# Recognizing an acidic loop surface on a ubiquitin-like domain

A surface rich in carboxylates and exposed backbone is well solvated, so a binder must replace the interactions with water that it displaces. This site, on a ubiquitin-like domain-containing protein from Agaricomycetidae, posed that problem across acidic loops and a short helix.

Target sequence: MSQDEEDVKPKLNLTINYEGQTITVKVRANTSFTKIFQAAEKKFGKEPGTFKFRAEDQRLRPEQTPAEVGLEDGDQIDAYLEQLGGAL

Starting antibody Fv: VH: QVQLVQSGAEVKKPGASVKVSCKASGYLFELYVVNWMRQAPGQGLEWMGWIIVKGGATKYADKFQGRVTFTLDTSISTAYMELSRLRSDDTAVYYCARLLIVRNALAYWGQGTLVTVSS VL: DVVMTQSPLSLPVTLGQPASISCRSSQSLVNDYGSSILHWYLQKPGQSPQLLIYKASKRASGVPDRFSGSGSGTDFTLKISRVEAEDVGVYYCMQSLQEPYTFGQGTKLEIK

In silico complex, binder last:
């Protein structure tokens, strides 16, 4: 075969929003969120594992992919910090 | 382009079983959560259940529990619905549909498979 | 089970005029995040259902903006601002908040 199957999967432009600041990542639909989250944390100057991520009402887990959860081109992911309970 | 292509129409006798296939095609779009519905002639839509590809977990509507089985062949991106002990009131068009988890909605539907149960 | 009740069940409309379809659920369809997990489908003659509106008010990809959804909780409305010939078919509301997923009875829209 002249190409493997990954070469035929479409790339998606996903917008990652943190407190009104946005970045766009262009990824294949089967790219794990681990890589996507790491790119977002680096871009926003956060330590790895600092952000939580959600698309609409769905918490996104690192082992999932955009294709698995049904994200499409132009969809938005929201990044947020976990609120510390009670002390604040 | 996303397509769900279902197997062709079936004619069955009461007491038989039917197995309908639902294949994802096009951009190598994989099945992740597949729902099955049916629609009797001239009637509305009825949910039969779902199967989650990762892990193979199933949920069946109570009405079909014990008669329906959902299975997968992930190597060919195909889901199956098997309905046993068919009755004449099982005559319907059967649909598969892909649920998009983020939208919590059935966004992509197969073309439907007519199953006719008659003596 | 959540019962979904549509009205009207038959809706003759003059071409170019607005149309409105109501859907009421027997229980609230609001999830823990405040979204109403209510969807609208159109089944054109001889075709499978197609998603029009998800989560009460969000248009699916490729759906013309003359279609809009509103409502929350238990009362929902689908509106078509100007009916076109291609809008003929049966409209269903559907909830997927809890199993079993349930559909309304359908509203048949016809051009009179």
């Amino acid at each position: 075969m002249s190409q493997d199957e990954e070469d035929v999967k479409p790339k998606l432009n996903l917008t990652i929003n943190y407190e009104g600041q946005t970045i766009t990542v262009k990824v294949r639909a089967n790219t794990s969120f681990t890589k996507i989250f790491q790119a977002a944390e680096k871009k926003f100057g956060k330590e790895p594992g600092t952000f939580k991520f959600r698309a609409e009402d769905q918490r996104l887990r690192p082992e999932q992919t955009p294709a698995e959860v049904g994200l499409e081109d132009g969809d938005q992911i929201d990044a947020y910090l976990e609120q510390l309970g009670g002390a604040l | 382009q996303v397509q769900l292509v279902q197997s062709g129409a079936e004619v069955k006798k009461p007491g038989a079983s039917v197995k309908v296939s639902c294949k994802a095609s096009g951009y190598l779009f994989e099945l992740y959560v597949v729902n099955w519905m049916r629609q009797a002639p001239g009637q509305g839509l009825e949910w039969m259940g779902w199967i989650i590809v990762k892990g193979g977990a199933t949920k069946y509507a109570d009405k079909f529990q014990g008669r329906v089985t959902f299975t997968l062949d992930t190597s060919i991106s195909t889901a199956y619905m098997e309905l046993s002990r068919l009755r004449s009131d099982d005559t319907a068009v059967y649909y598969c549909a892909r649920l998009l988890i983020v939208r919590n909605a059935l966004a992509y539907w197969g073309q439907g498979t007519l199953v006719t149960v008659s003596s | 089970d959540v019962v979904m009740t549509q009205s009207p069940l038959s809706l003759p409309v003059t071409l170019g005029q607005p149309a409105s379809i109501s859907c009421r659920s027997s229980q609230s369809l609001v999830n823990d995040y405040g979204s109403s997990i209510l969807h609208w489908y159109l089944q054109k003659p001889g075709q499978s259902p197609q998603l029009l509106i998800y989560k009460a008010s969000k248009r699916a990809s490729g759906v013309p903006d003359r279609f809009s959804g509103s409502g929350s909780g238990t009362d929902f409305t689908l509106k078509i601002s100007r009916v076109e010939a291609e809008d003929v078919g049966v409209y269903y509301c559907m909830q997927s908040l809890q199993e079993p997923y349930t559909f309304g009875q359908g509203t048949k829209l016809e051009i009179k």

Residues are numbered sequentially along each chain, and those without a VH or VL label belong to the target. All structures and outcomes here were computed, not measured.

In the starting model, CDR-H3 lay against V69 and G70, between two acidic patches. VL faced E56 and D57, while VH reached E72 and D75. Each step edited the best design so far, called the incumbent.

## 1. VH position 101

The edit I to R at VH position 101 was strongly disfavored by the calculation. The isoleucine had rested against Q58 and V69, its backbone hydrogen-bonded to that of V69. With arginine, no reliable binding geometry emerged. A long, charged side chain may have been unable to support this close backbone pairing.

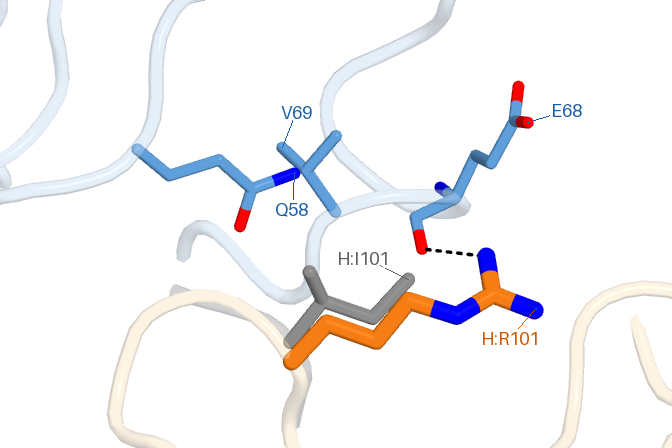
VH I to R at position 101 beside Q58, E68 and V69, with the old side chain gray, the new one orange and target residues blue. The close-ups each come from a single predicted structure, whose polar contacts are dashed; the text follows the consensus of the predictions, so the two can differ.

## 2. VH position 100

Changing L to Y at VH position 100 underperformed badly in silico. Leucine had covered G70, whereas the tyrosine variant could not be placed with confidence. Glycine lets a partner approach the main chain closely, which plausibly left little room for a rigid aromatic ring.

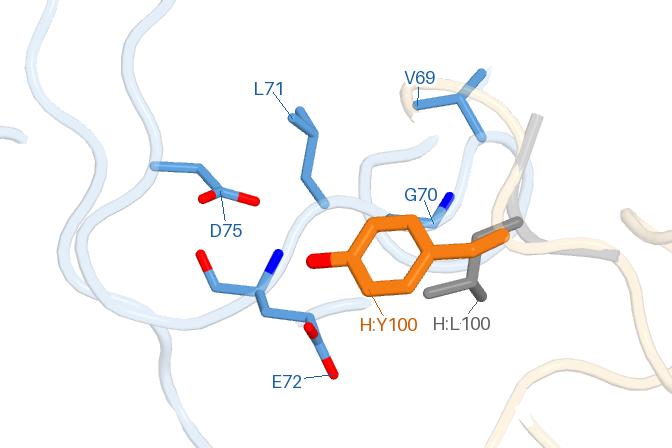
VH L to Y at position 100, overlaid on the earlier pose near V69, G70 and E72.

## 3. VH position 104

With N to S at VH position 104, the design outperformed the incumbent in silico and replaced it. Neither residue touched the target consistently, so the contacts did not explain the gain. An effect on CDR-H3 conformation was one possibility.

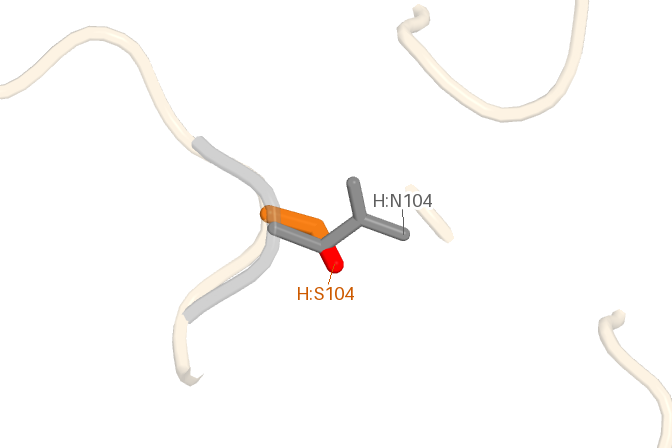
VH N to S at position 104, with no target residue near enough to show.

## 4. VH positions 100 and 101

This step combined L to R at VH position 100 with I to L at VH position 101, and the calculation strongly disfavored it. The original pair had engaged Q58, V69 and G70, but the variant had no dependable pose. Neither edit was tested alone, so the blame could not be divided.

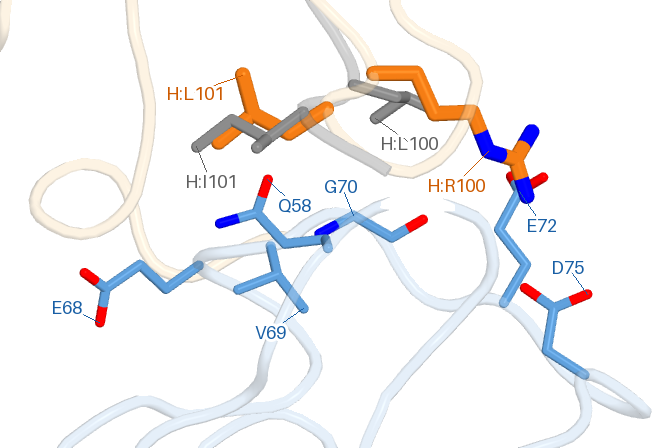
VH L to R at position 100 and I to L at position 101, overlaid on the earlier pose near Q58, V69 and G70.

## 5. VH position 103

The edit R to K at VH position 103 underperformed in silico. Lysine preserved the salt bridges to E72 and D75 but lost arginine's hydrogen bond to the G70 backbone. VH Y32 also parted from A67 and E68, and VH V102 from L71. New packing by VH L100 on E72 and VH V102 on Q58 apparently did not compensate.

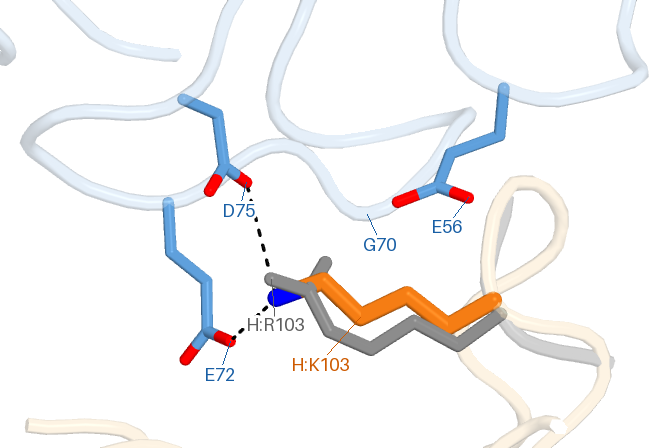
VH R to K at position 103, with G70, E72 and D75.

## 6. VH position 29

Changing F to S at VH position 29 was favored by the calculation, and the serine joined VH S104 in the incumbent. Phenylalanine had only grazed K9, and serine made no persistent contact in this model. The benefit may have come indirectly, through the shape of CDR-H1.

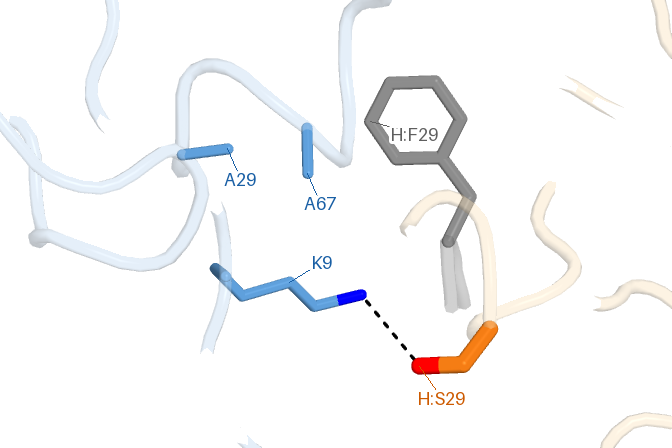
VH F to S at position 29, with K9, A29 and A67.

## 7. VL position 33

The edit Y to F at VL position 33 was essentially neutral in silico, and the incumbent stayed. Both rings leaned on D57, suggesting that the hydroxyl contributed little.

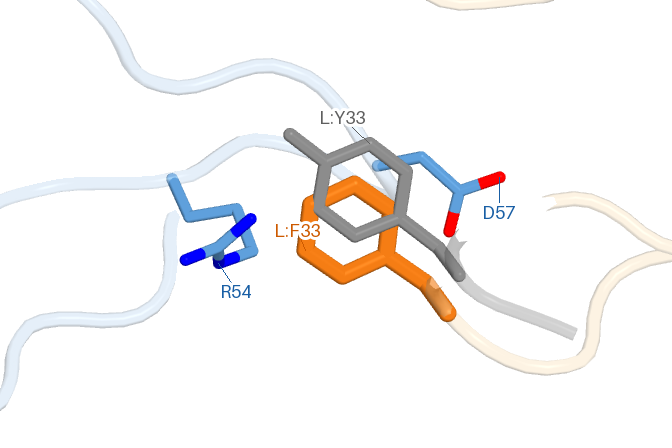
VL Y to F at position 33, with R54 and D57.

## 8. VH position 102

With V to Y at VH position 102, the design underperformed in silico by a wide margin. Valine had nestled among A55, E56, V69 and L71 while hydrogen-bonding to V69, backbone to backbone. Tyrosine yielded no trustworthy pose, probably because this niche could not accommodate its ring.

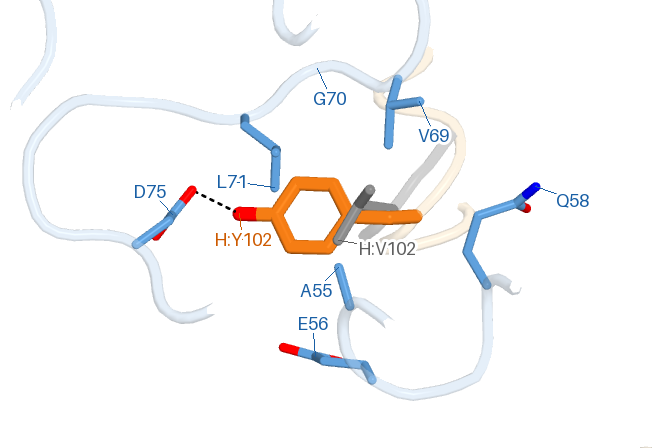
VH V to Y at position 102, with A55, E56, V69 and L71.

## 9. VH position 53 and VL position 33

Together, V to R at VH position 53 and Y to F at VL position 33 outperformed the incumbent in silico, and both were carried forward. VL F33 still lay against D57, and neither residue at VH position 53 held a stable target contact. Elsewhere, VH Y27 gained packing against A67 and G70 and a hydrogen bond to the L71 backbone.

Because the VL edit alone had been neutral, the arginine was the likelier cause, by itself or in combination. It may have acted through loop positioning or long-range attraction to the acidic site.

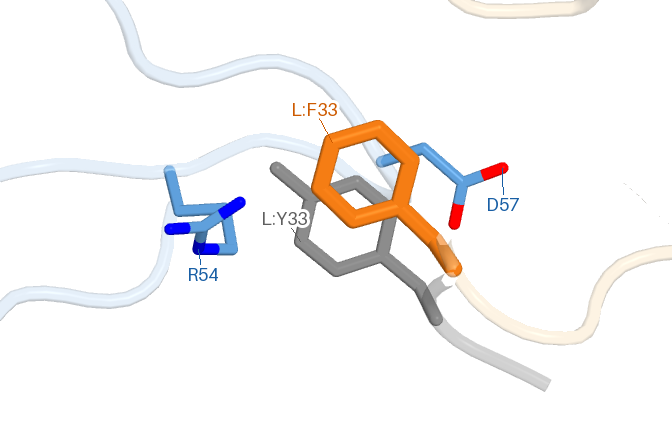
VL Y to F at position 33, shown beside R54 and D57.

## 10. VH position 103

Repeated on the new incumbent, R to K at VH position 103 came out about level in the calculation and was not adopted. Both cations paired with E72 and D75, while VH V102 exchanged contact with A55 and L71 for G70. Unlike in step 5, the arginine had no hydrogen bond to G70 to lose, which may explain the milder result.

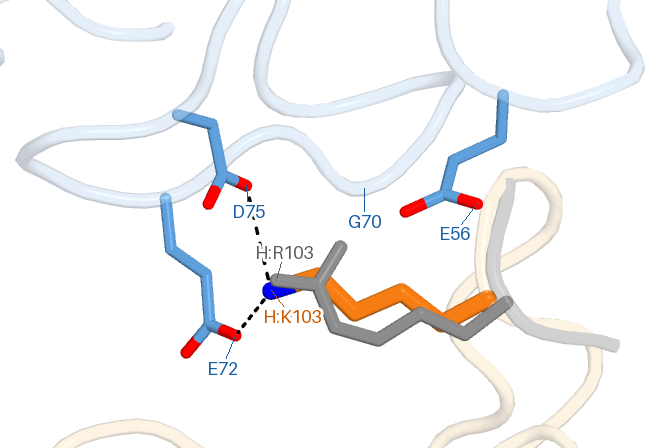
VH R to K at position 103, with E56, G70, E72 and D75.

## 11. VH position 103

The edit R to S at VH position 103 was heavily disfavored by the calculation. The salt bridges to E72 and D75 disappeared, and serine formed no lasting contact in their place. Taken with the lysine variants, this implied a need for a cation long enough to reach these carboxylates.

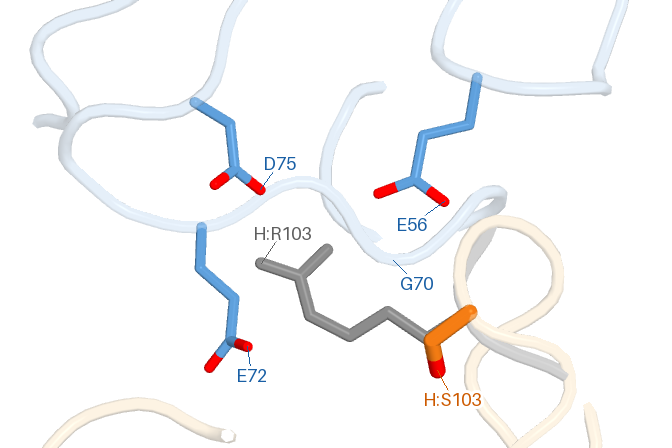
VH R to S at position 103, with G70, E72 and D75.

## 12. VH position 27 and VL position 31

Pairing Y to A at VH position 27 with N to H at VL position 31 underperformed severely in silico. The tyrosine had spanned P10, A29, A67 and G70 and hydrogen-bonded to the backbone of G70 and L71. Alanine reached only P10. In VL, histidine merely brushed D57, where asparagine had made a hydrogen bond.

The incumbent's hydrogen bond from VH S29 to K9 and its packing of VH L100 on E72 also vanished, although VH R103 regained its bond to G70. Either edit, or both, could have caused the decline.

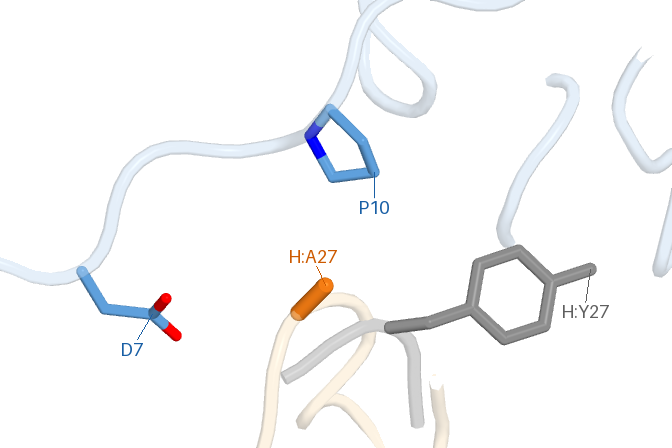
VH Y to A at position 27 near D7 and P10, with the old binder overlaid on the new pose.

## 13. VH position 108

Changing Y to R at VH position 108 was strongly disfavored by the calculation. A hydrogen bond to E72 became a salt bridge, but VH Y27 lost its packing on A29, A67 and G70. Instead, VH Y27 met K9 and VH L28 met A29. The new ion pair seemingly could not repay this disturbance of CDR-H1.

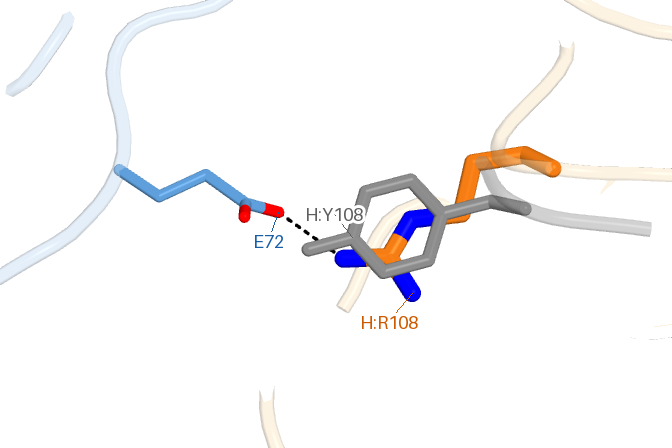
VH Y to R at position 108, with E72.

## 14. VL positions 35 and 58

The combination of S to D at VL position 35 and K to A at VL position 58 greatly underperformed in silico. Serine's hydrogen bond to D57 gave way to a carboxylate close to E56 and D57, while alanine removed a salt bridge to E56. VH V102 also lost contact with E56, though it and VH R103 gained contact with G70. Added repulsion and lost attraction probably both mattered, but this step did not separate them.

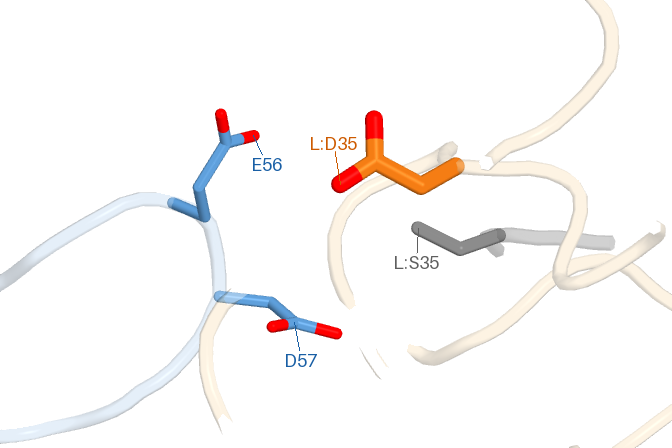
VL S to D at position 35, with E56 and D57.

## 15. VH positions 52 and 105

With I to V at VH position 52 and A to V at VH position 105, the design was disfavored by the calculation. Neither position engaged the target steadily, before or after. A like-charge approach between VH K54 and R61 disappeared, which should if anything have helped, so the contacts left this result unexplained.

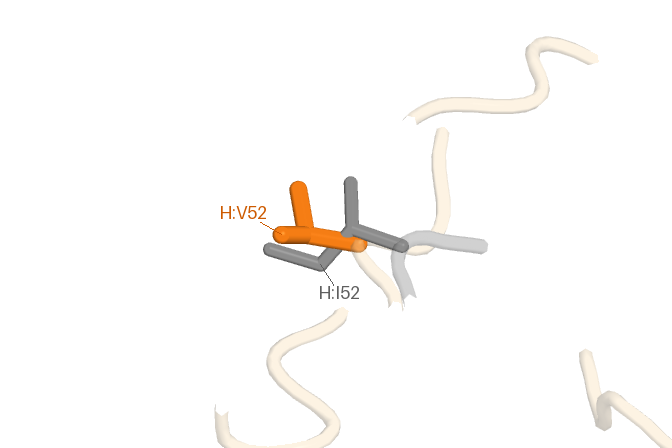
VH I to V at position 52, with no target residue near enough to show.

## What the predictions favored

The best design came from step 9 and far outperformed the start in silico, with a confidently predicted interface. It carried VH S29, R53 and S104 together with VL F33.

Final sequence: VH: QVQLVQSGAEVKKPGASVKVSCKASGYLSELYVVNWMRQAPGQGLEWMGWIIRKGGATKYADKFQGRVTFTLDTSISTAYMELSRLRSDDTAVYYCARLLIVRSALAYWGQGTLVTVSS VL: DVVMTQSPLSLPVTLGQPASISCRSSQSLVNDFGSSILHWYLQKPGQSPQLLIYKASKRASGVPDRFSGSGSGTDFTLKISRVEAEDVGVYYCMQSLQEPYTFGQGTKLEIK

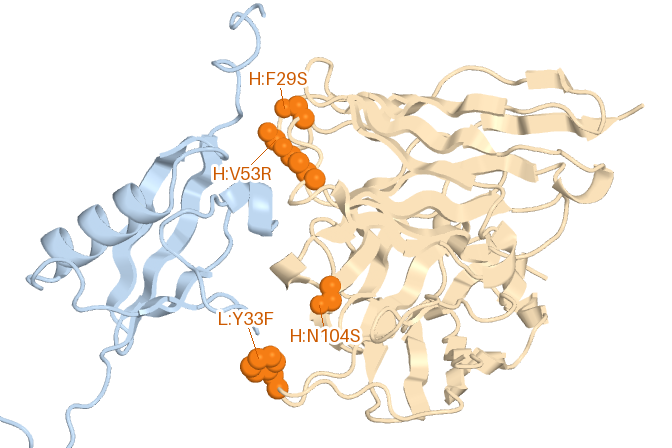
The final complex, with the target pale blue, the binder pale orange and side chains that differ from the start as orange spheres.

At the center of the site, the predictions favored aliphatic side chains at VH L100, I101 and V102, with the latter two pairing their backbone with V69. Beside them, E72 and D75 called for a long cation at VH position 103, with arginine the safer choice, and tyrosine was preferred to arginine at VH position 108. The favored model also laid the ring of VH Y27 across A67 and G70. It met E56 and D57 with hydrogen-bond donors at VL N31, S35 and Y54, cations at VL K55 and K58, and an aromatic ring at VL position 33.

The calculations argued against aromatic bulk or charge in the aliphatic core, and probably against an acid facing E56 and D57. Even on this acidic surface, adding arginine at established contacts was disfavored. The predicted gains came from preserving those contacts and editing the residues around them.